Review of an antibody Fv designed against a YhbY-family RNA-binding protein

The starting design was an antibody Fv modelled against a largely helical, acidic face of a YhbY-family RNA-binding protein from Gammaproteobacteria. All structures and binding effects described here came from computation, not from experiment.

Target: MLSKNQIRFLKAQAHHLHPVVLIGANGISEGVDREVNRALDSHELIKVKLGNIADDIQAEMIDHIAQTHHAEFVQKIGHIAVFYRRNAEQAKIVLPKD

Starting design: VH: QVQLQESGPGLVKPSETLSLTCTVSGFSPSVFHIHWVRQAPGKGLEWLGVIWGSGTTQYNTPFTSRLTISVDTSKNQFSLKLSSVTAADTAVYYCARTLERAFIHWGQGTLVTVSS VL: EIVLTQSPDFQSVTPKEKVTITCRASQSVSSYLHWYQQKPDQSPKLLIKHASTLESGIPSRFSGSGSGTDFTLTINSLEAEDAATYYCQQSSRLPWTFGQGTKLEIK

Here is the predicted structure of the unmutated complex.
């Protein structure tokens, strides 16, 4: 679980990122899950575009991604959700200490 | 406004397949997800798995070889099949919907008895 | 798998008394701990979500507290209609799990 300081750091790192996974009108699918897993492995910190759907469904998509991929939810900005997962074998992001 | 209704046979013979349907309303037809939870008589609640409208599933570990959860989005129906049942599978079966990871909507449940 | 252990398993209580039910998780669930009430032959009903948030339509005599591994459901002035079985449930990690239940009866 990330500390408040670590979340703040990740928000700053995410500011200039572009979404690398786009969720379409069909929502969560095997294809989306494969893309999310690959993106987390490659980048550790990613933006996922959730699409133009109801906020409660977006929240459920966020929960699915976090639990399925063992990723930390960082923030949601409009229809975009930010996730972090450390790649222990090829770490790219150094988190600050608490 | 959100409604969930389980249906299916109340009696299933050992070694056969238990098959249930959850009919839903009040959801957006573009994206659906439903959990299945069961409760053996006099026992606690057990989470079985979840399915999204795309057909993507996650199953509780003990059930991965026997459990199939499926969806027909055109009918707003989710289905559960549990193969090779024994008396231990006798339970009330619920379909349920979450908000913020909490089960806010439950079906009425349907009792399935596994007996010769 | 995260095991949730409730205490007590059973309690017989007098109306108007304060009732406390505990739930202990085998590892941290943060605040992803929820409480349900189940009456005989009924579906569970959500009482408290995220450890301490009272669900809409639930009487204010119900409250929840805790974080991490130790959680408490409190009924401040027990009513006869509160006779039921109470379950805690975690949604921090798959598979999601429930406590074994606490049955409350009214004297």
């Amino acid at each position: 679980m990330l500390s408040k300081n670590q979340i703040r750091f990740l928000k700053a790192q995410a500011h200039h990122l572009h979404p690398v996974v786009l969720i379409g009108a069909n929502g969560i699918s095997e294809g989306v899950d494969r893309e999310v897993n690959r993106a987390l492995d490659s980048h550790e910190l990613i933006k996922v575009k959730l699409g133009n759907i109801a906020d409660d469904i977006q929240a459920e998509m966020i929960d699915h991604i976090a639990q399925t991929h063992h990723a930390e939810f960082v923030q949601k900005i409009g229809h975009i959700a930010v996730f972090y997962r450390r790649n222990a074998e090829q770490a790219k992001i150094v988190l600050p200490k608490d | 406004q959100v409604q969930l209704q389980e249906s299916g046979p109340g009696l299933v013979k050992p070694s056969e397949t238990l098959s249930l349907t959850c009919t839903v309303s009040g959801f957006s037809p573009s994206v659906f997800h439903i959990h299945w939870v069961r409760q053996a008589p006099g026992k606690g609640l057990e989470w079985l798995g979840v399915i999204w409208g795309s057909g993507t599933t996650q199953y509780n570990t003990p059930f991965t070889s026997r459990l199939t959860i499926s969806v027909d989005t055109s009918k707003n129906q989710f289905s559960l099949k549990l193969s090779s049942v024994t008396a231990a599978d006798t339970a009330v079966y619920y379909c349920a919907r979450t908000l913020e990871r909490a089960f806010i909507h439950w079906g009425q449940g349907t009792l399935v008895t596994v007996s010769s | 798998e995260i095991v949730l252990t409730q205490s007590p398993d059973f309690q017989s209580v007098t109306p108007k008394e304060k009732v406390t039910i505990t739930c202990r998780a085998s590892q941290s669930v943060s605040s992803y701990l929820h409480w349900y009430q189940q009456k005989p032959d009924q579906s569970p009903k959500l009482l408290i979500k995220h450890a301490s948030t009272l669900e809409s339509g639930i009487p204010s005599r119900f409250s929840g507290s805790g974080s991490g591994t130790d959680f408490t459901l409190t009924i401040n002035s027990l009513e006869a209609e509160d006779a039921a079985t109470y379950y805690c449930q975690q949604s921090s990690r798959l598979p999601w799990t429930f406590g074994q239940g606490t049955k409350l009866e009214i004297k």

Numbering runs sequentially along each chain and follows no antibody scheme. Binder residues are marked heavy or light, and all others belong to the target.

Heavy Trp52 lay against Ile28, Glu60, Met61 and His64, while heavy Ser54 and heavy Thr56 reached the stretch from Ile28 to Glu30. Heavy Arg97 paired with Asp56 and Glu60, and heavy Arg101 with Asp63. The light chain gathered its third loop around Gln67.

1. The first mutant combined heavy Arg101Gln and light Leu94Asn. The arginine had formed a salt bridge with Asp63, and both residues had rested against Gln67. Predicted binding was reduced relative to the start. No reliable pose emerged, though the loss of a positive charge beside Asp63 was a plausible cause.

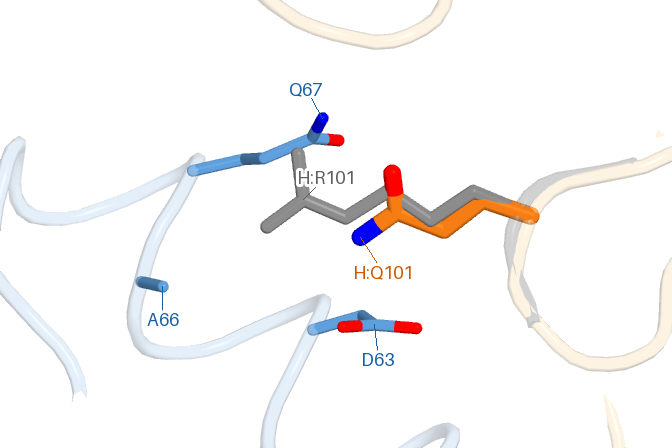
Heavy Arg101Gln is overlaid on the earlier pose near Asp63, Ala66 and Gln67, with the old side chain gray, the new one orange and target residues blue. Each close-up shows one of several predicted models, with close polar atoms joined by dashes; some don't hold up in repeat predictions, and the text doesn't count them.

2. Heavy Ser30Trp replaced a serine that grazed Asn26, and heavy Trp52Leu replaced the central ring, which also hydrogen-bonded to His64. The pair was predicted to weaken binding. The new contacts were uncertain, but leucine offers less surface than tryptophan and no side-chain hydrogen bond, which may have mattered.

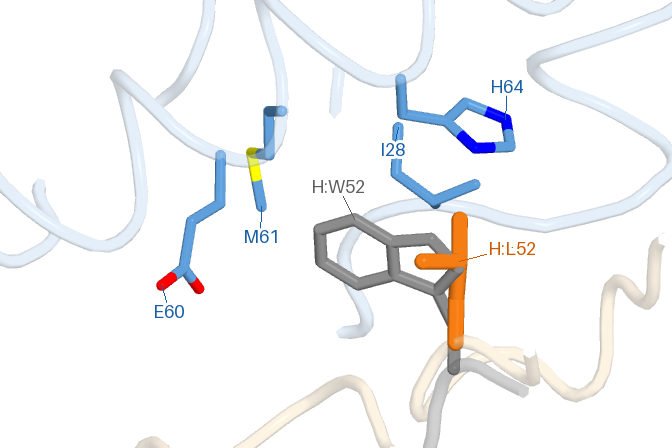
Heavy Trp52Leu is overlaid on the earlier pose among Ile28, Glu60, Met61 and His64.

3. Heavy His33Tyr, heavy Ser54Thr and light Ser30Leu changed residues that had met Glu60, the Ile28 backbone and Met1, respectively. The result was a predicted loss. All three side chains grew, so crowding was possible, but the complex was too uncertain to show it.

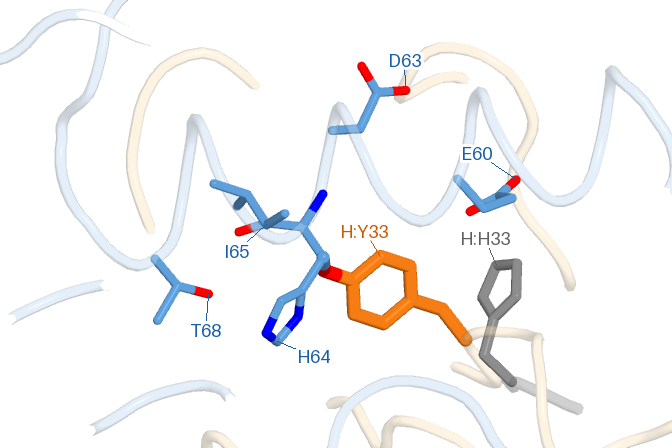
Heavy His33Tyr is shown with Glu60, Asp63 and His64.

4. Heavy Leu99Val and light Leu94Ile altered leucines lying against Asp56 and Gln67. They were expected to reduce affinity. Both kept the hydrophobic character while moving the branch nearer the backbone, so shape may have mattered, although no dependable pose was available to check.

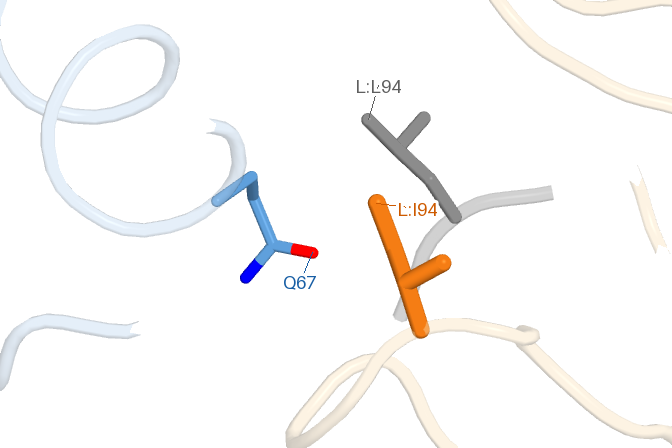
Light Leu94Ile is shown beside Gln67.

5. Heavy Thr56Leu and heavy Gln58Phe replaced residues hydrogen-bonded to the Egress of the loop at the Glu30 backbone and to Thr68, respectively. Predicted binding was reduced, and the start remained the running best. The mutant could not be placed with confidence. Neither new side chain could form a hydrogen bond, and their shapes perhaps offered too little in return.

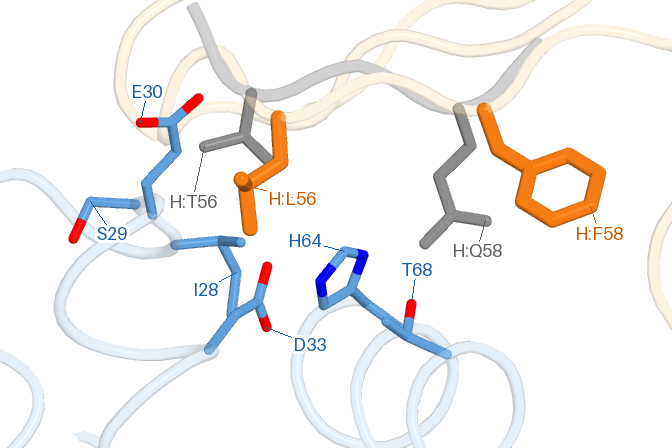
Heavy Thr56Leu and heavy Gln58Phe are overlaid on the earlier pose near Ile28, Ser29, Glu30 and Thr68.

6. Heavy His33Ser shortened a residue bonded to Glu60, and heavy Thr56Ile replaced one that touched Ile28, Ser29 and the Glu30 backbone. This gave a large predicted gain, and both mutations were carried forward. The serine hydrogen-bonded to Glu60 through both backbone and side chain, and the isoleucine lay against Glu30 and Asp33. Heavy Trp52 traded Ile28, Glu60 and Met61 for Asp63 and Gln67. The smaller residue may have let Glu60 approach the binder backbone and reseated the interface, but neither mutation was tested alone.

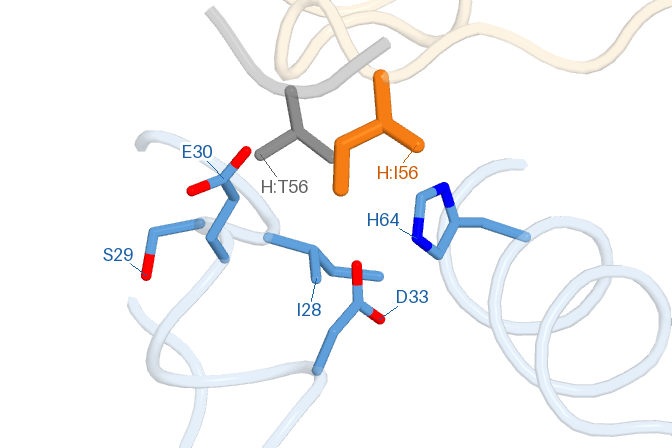
Heavy Thr56Ile is shown with Ile28, Ser29, Glu30 and Asp33.

7. Heavy Phe32Gln removed a ring spanning Asp56, Ile57 and Glu60, while heavy Arg101Tyr removed the charged partner of Asp63. Together they were predicted to weaken binding greatly. With no trustworthy pose, lost packing and lost charge pairing both remained possible explanations.

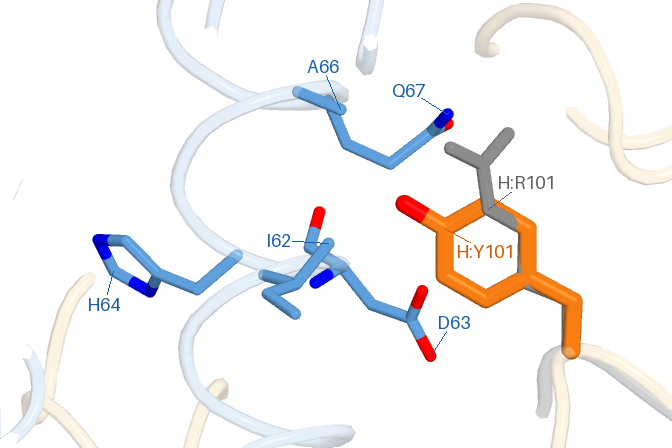
Heavy Arg101Tyr is overlaid on the earlier pose near Asp63, His64 and Gln67.

8. The next mutant carried heavy Phe32Glu, heavy Glu100Arg and light Leu94Phe. The phenylalanine had covered Asp56, Ile57 and Glu60, the glutamate had brushed Asp63, and the leucine had contacted Gln67. A large predicted loss followed. The new contacts were unresolved, but a carboxylate near Asp56 and Glu60 would probably have been repelled.

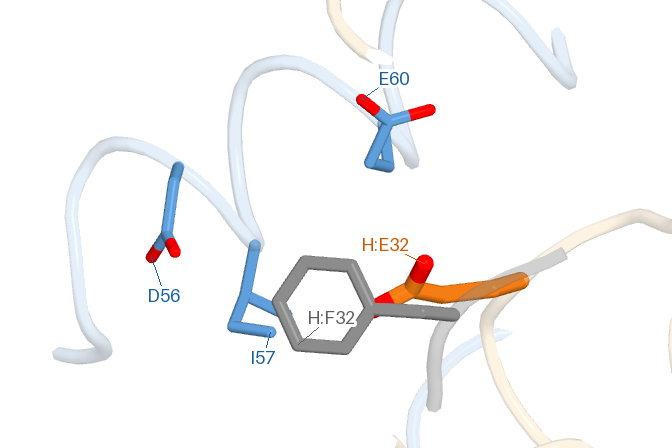
Heavy Phe32Glu is shown with Asp56, Ile57 and Glu60.

9. Heavy Ser54Val and heavy Arg97Asp changed residues that now made only glancing contact, the serine with Ile28, Ser29 and His64 and the arginine with Asp56. Predicted binding was sharply reduced, and no pose was reliable. Such faint contacts did not explain the size of the loss, although reversing a charge near an acidic surface can act at a distance.

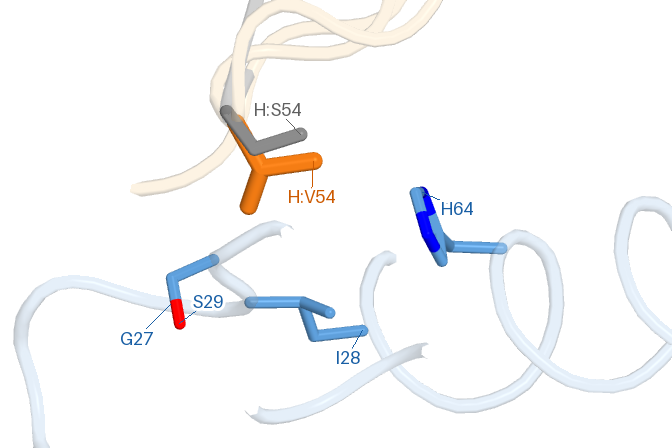
Heavy Ser54Val is overlaid on the earlier pose near Gly27, Ile28, Ser29 and His64.

10. Light Leu94Tyr and light Trp96Gln replaced two residues that pressed against Gln67 and hydrogen-bonded to it. The mutant was expected to reduce affinity. The tyrosine touched Gln67 and Thr68, while the glutamine kept a hydrogen bond to Gln67 without the ring's packing. The pose shifted, and heavy Ser33 lost its backbone bond to Glu60, suggesting that the light chain helped position the heavy chain.

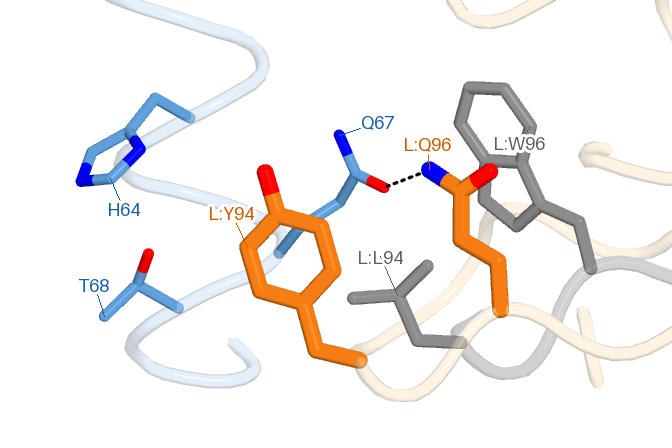
Light Leu94Tyr and light Trp96Gln are shown with His64, Gln67 and Thr68.

11. Heavy Val31Leu, light Ser92Arg and light Leu94Gln came together. The valine had touched Ile57, and both light residues had bonded to Gln67 through their backbones. Predicted binding improved, making this the running best. Heavy Leu31 stayed on Ile57 and light Gln94 on Gln67, while light Arg92 added contact with Met1 and a salt bridge to Glu72. Heavy Gln58 gained a hydrogen bond to Thr68. The added polar contacts may have helped, but the credit could not be divided.

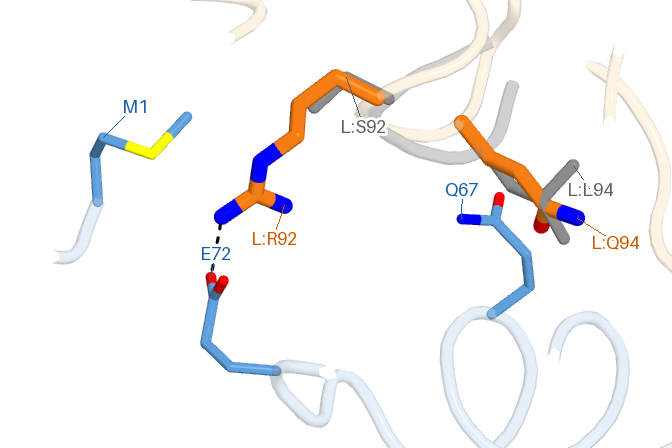
Light Ser92Arg and light Leu94Gln are shown with Met1, Gln67 and Glu72.

12. Light Ser91Gly trimmed a residue that skimmed Gln67, and light Arg92Ser took back the arginine that reached Met1 and Glu72. The pair was predicted to strengthen binding and was kept. Light Ser92 retained the backbone bond to Gln67. Heavy Leu31 moved from Ile57 to Asn26, heavy Trp52 gained Thr68 and heavy Ser54 gained Ile28, while heavy Gln58 lost its Thr68 hydrogen bond and light Gln94 its packing on Gln67. Glycine may have allowed a better overall fit, and the arginine's salt bridge appeared dispensable.

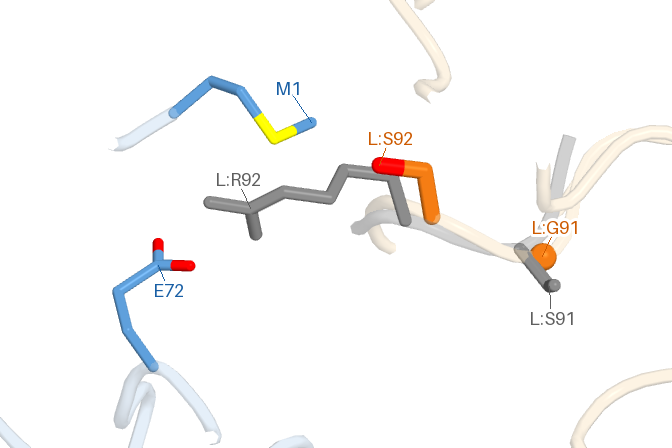
Light Arg92Ser and light Ser91Gly are shown with Met1 and Glu72.

13. Heavy Gln58Ile, heavy Arg97Lys and light Trp96Gly were combined. The glutamine had held the Gln67 backbone and Thr68, the arginine had paired with Asp56, and the tryptophan had engaged Gln67. The predicted loss was large. The isoleucine only grazed Gln67, and neither lysine nor glycine kept a stable contact. Hydrogen bonds from heavy Ser54, heavy Arg101 and light Ser92 also disappeared, suggesting a general loosening.

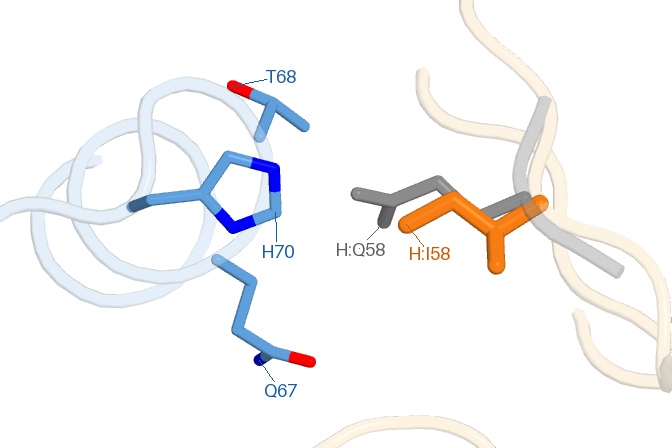
Heavy Gln58Ile is shown with Gln67, Thr68 and His70.

14. Heavy Ser54His replaced a serine hydrogen-bonded to Asp33 and His64, and heavy Arg101Ser shortened the partner of Asp63. They were expected to reduce affinity substantially. The histidine bonded to the Ile28 backbone instead, and heavy Ser101 kept only the backbone bond to Asp63. Heavy Ile56 left Asp33 and Thr68. Hydrogen bonds gained elsewhere apparently could not offset these losses.

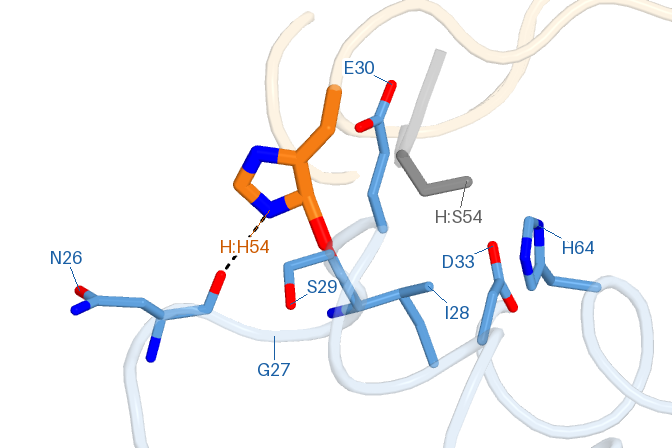
Heavy Ser54His is shown with Ile28, Ser29, Asp33 and His64.

15. Heavy Ile56Leu changed the residue resting on Asp33 and Thr68, and heavy Arg101Lys changed the one paired with Asp63. Predicted binding was greatly reduced, with no dependable pose. Because hydrophobicity and charge were preserved, the branching of isoleucine or the reach and bonding geometry of arginine probably mattered.

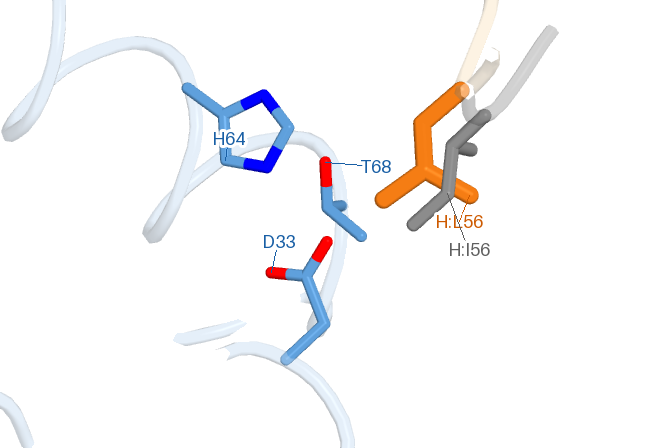
Heavy Ile56Leu is shown with Asp33, His64 and Thr68.

16. Heavy Gln58Phe and light Ser92Arg altered two residues hydrogen-bonded to Gln67, the glutamine also touching Thr68. The outcome was a large predicted loss. The arginine regained its salt bridge to Glu72, but the phenylalanine found no lasting contact, and heavy Trp52 slid from Gln67 and Thr68 toward Glu60. Losing the glutamine was the likelier cause, since light Arg92 had been tolerated earlier, albeit beside light Ser91.

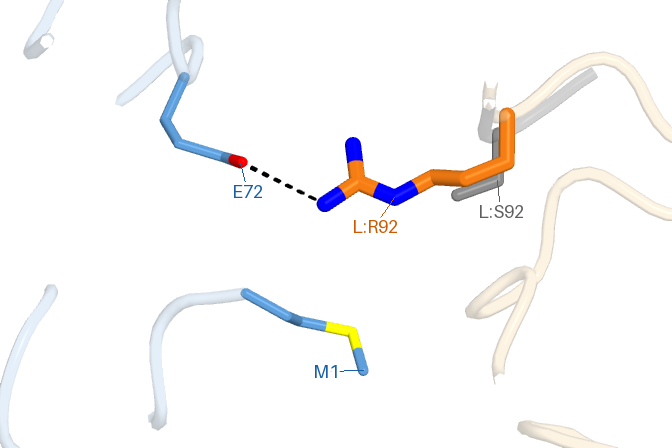
Light Ser92Arg is shown with Met1 and Glu72.

17. Heavy Ser33Asn enlarged the serine bonded to Glu60, while light Arg93Tyr replaced an arginine paired with Glu72. The mutant was predicted to weaken binding markedly. Its placement was uncertain, so crowding at Glu60 and the missing salt bridge could only be suggested as causes.

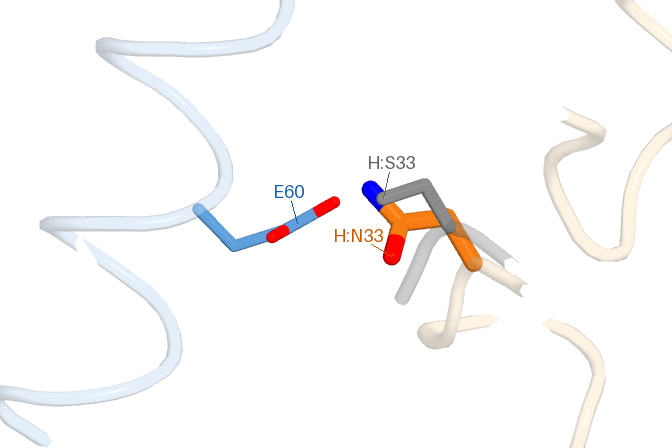
Heavy Ser33Asn is overlaid on the earlier pose beside Glu60.

18. Heavy Ser33Ala removed the hydroxyl bonded to Glu60, and heavy Ile56Met replaced the branched residue on Asp33 and Thr68. Predicted binding was strongly reduced. The alanine kept only the backbone bond to Glu60, the methionine touched only Thr68, and heavy Gln58 lost Gln67 and Thr68. The hydroxyl, the isoleucine's shape or both seemed to have held the interface in register.

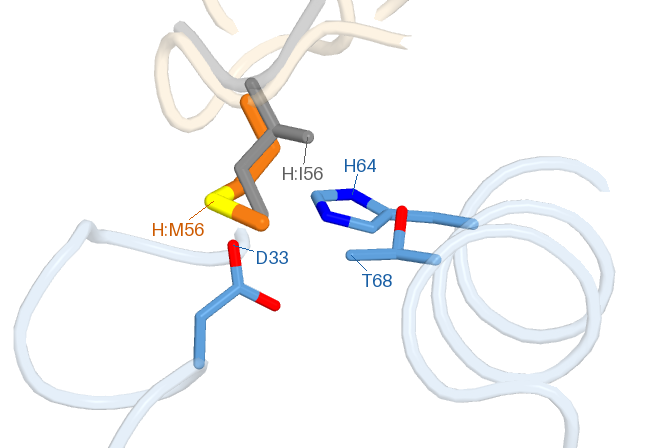
Heavy Ile56Met is shown with Asp33, His64 and Thr68.

The best design overall was mutant 12, with a confidently modelled interface and a large predicted gain over the start. It carried heavy Val31Leu, heavy His33Ser, heavy Thr56Ile, light Ser91Gly and light Leu94Gln.

Final design: VH: QVQLQESGPGLVKPSETLSLTCTVSGFSPSLFSIHWVRQAPGKGLEWLGVIWGSGITQYNTPFTSRLTISVDTSKNQFSLKLSSVTAADTAVYYCARTLERAFIHWGQGTLVTVSS VL: EIVLTQSPDFQSVTPKEKVTITCRASQSVSSYLHWYQQKPDQSPKLLIKHASTLESGIPSRFSGSGSGTDFTLTINSLEAEDAATYYCQQGSRQPWTFGQGTKLEIK

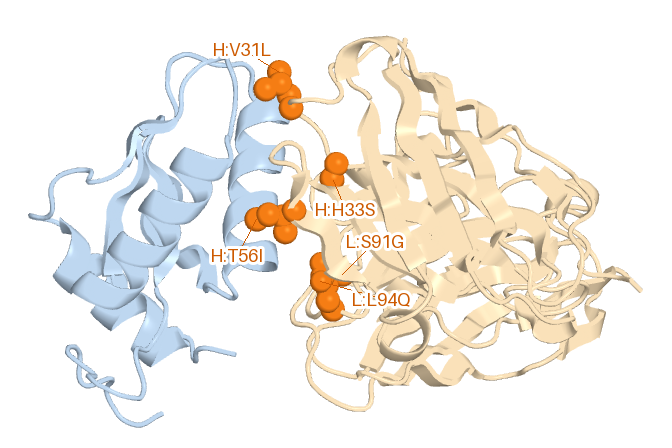
The whole final complex is shown with the target pale blue, the binder pale orange and the side chains that differ from the start as orange spheres.

Since every mutant carried several mutations, the preferences at single positions remained inferences. Along the acidic helix, the predictions favored a small hydroxyl side chain at heavy 33 for Glu60, arginines at heavy 97 and heavy 101 for Asp56 and Asp63, and broad aromatic packing from heavy Phe32 and heavy Trp52. Beside these, they favored a small polar residue at heavy 54 for Asp33 and His64, and isoleucine at heavy 56 across Asp33 and Thr68.

Around Gln67, the predictions favored hydrogen bonds from heavy Gln58, light Gln94, light Trp96 and the backbone of light Ser92, with glycine at light 91 and with light Arg93 reaching Glu72. They disfavored mutants that put acidic residues near Asp56 and Glu60, enlarged heavy 33 or heavy 54, made heavy 58 hydrophobic, or gave up either interface tryptophan or heavy Arg101. Even conservative swaps accompanied predicted losses, and an extra salt bridge at the edge did not make up for a disturbed center.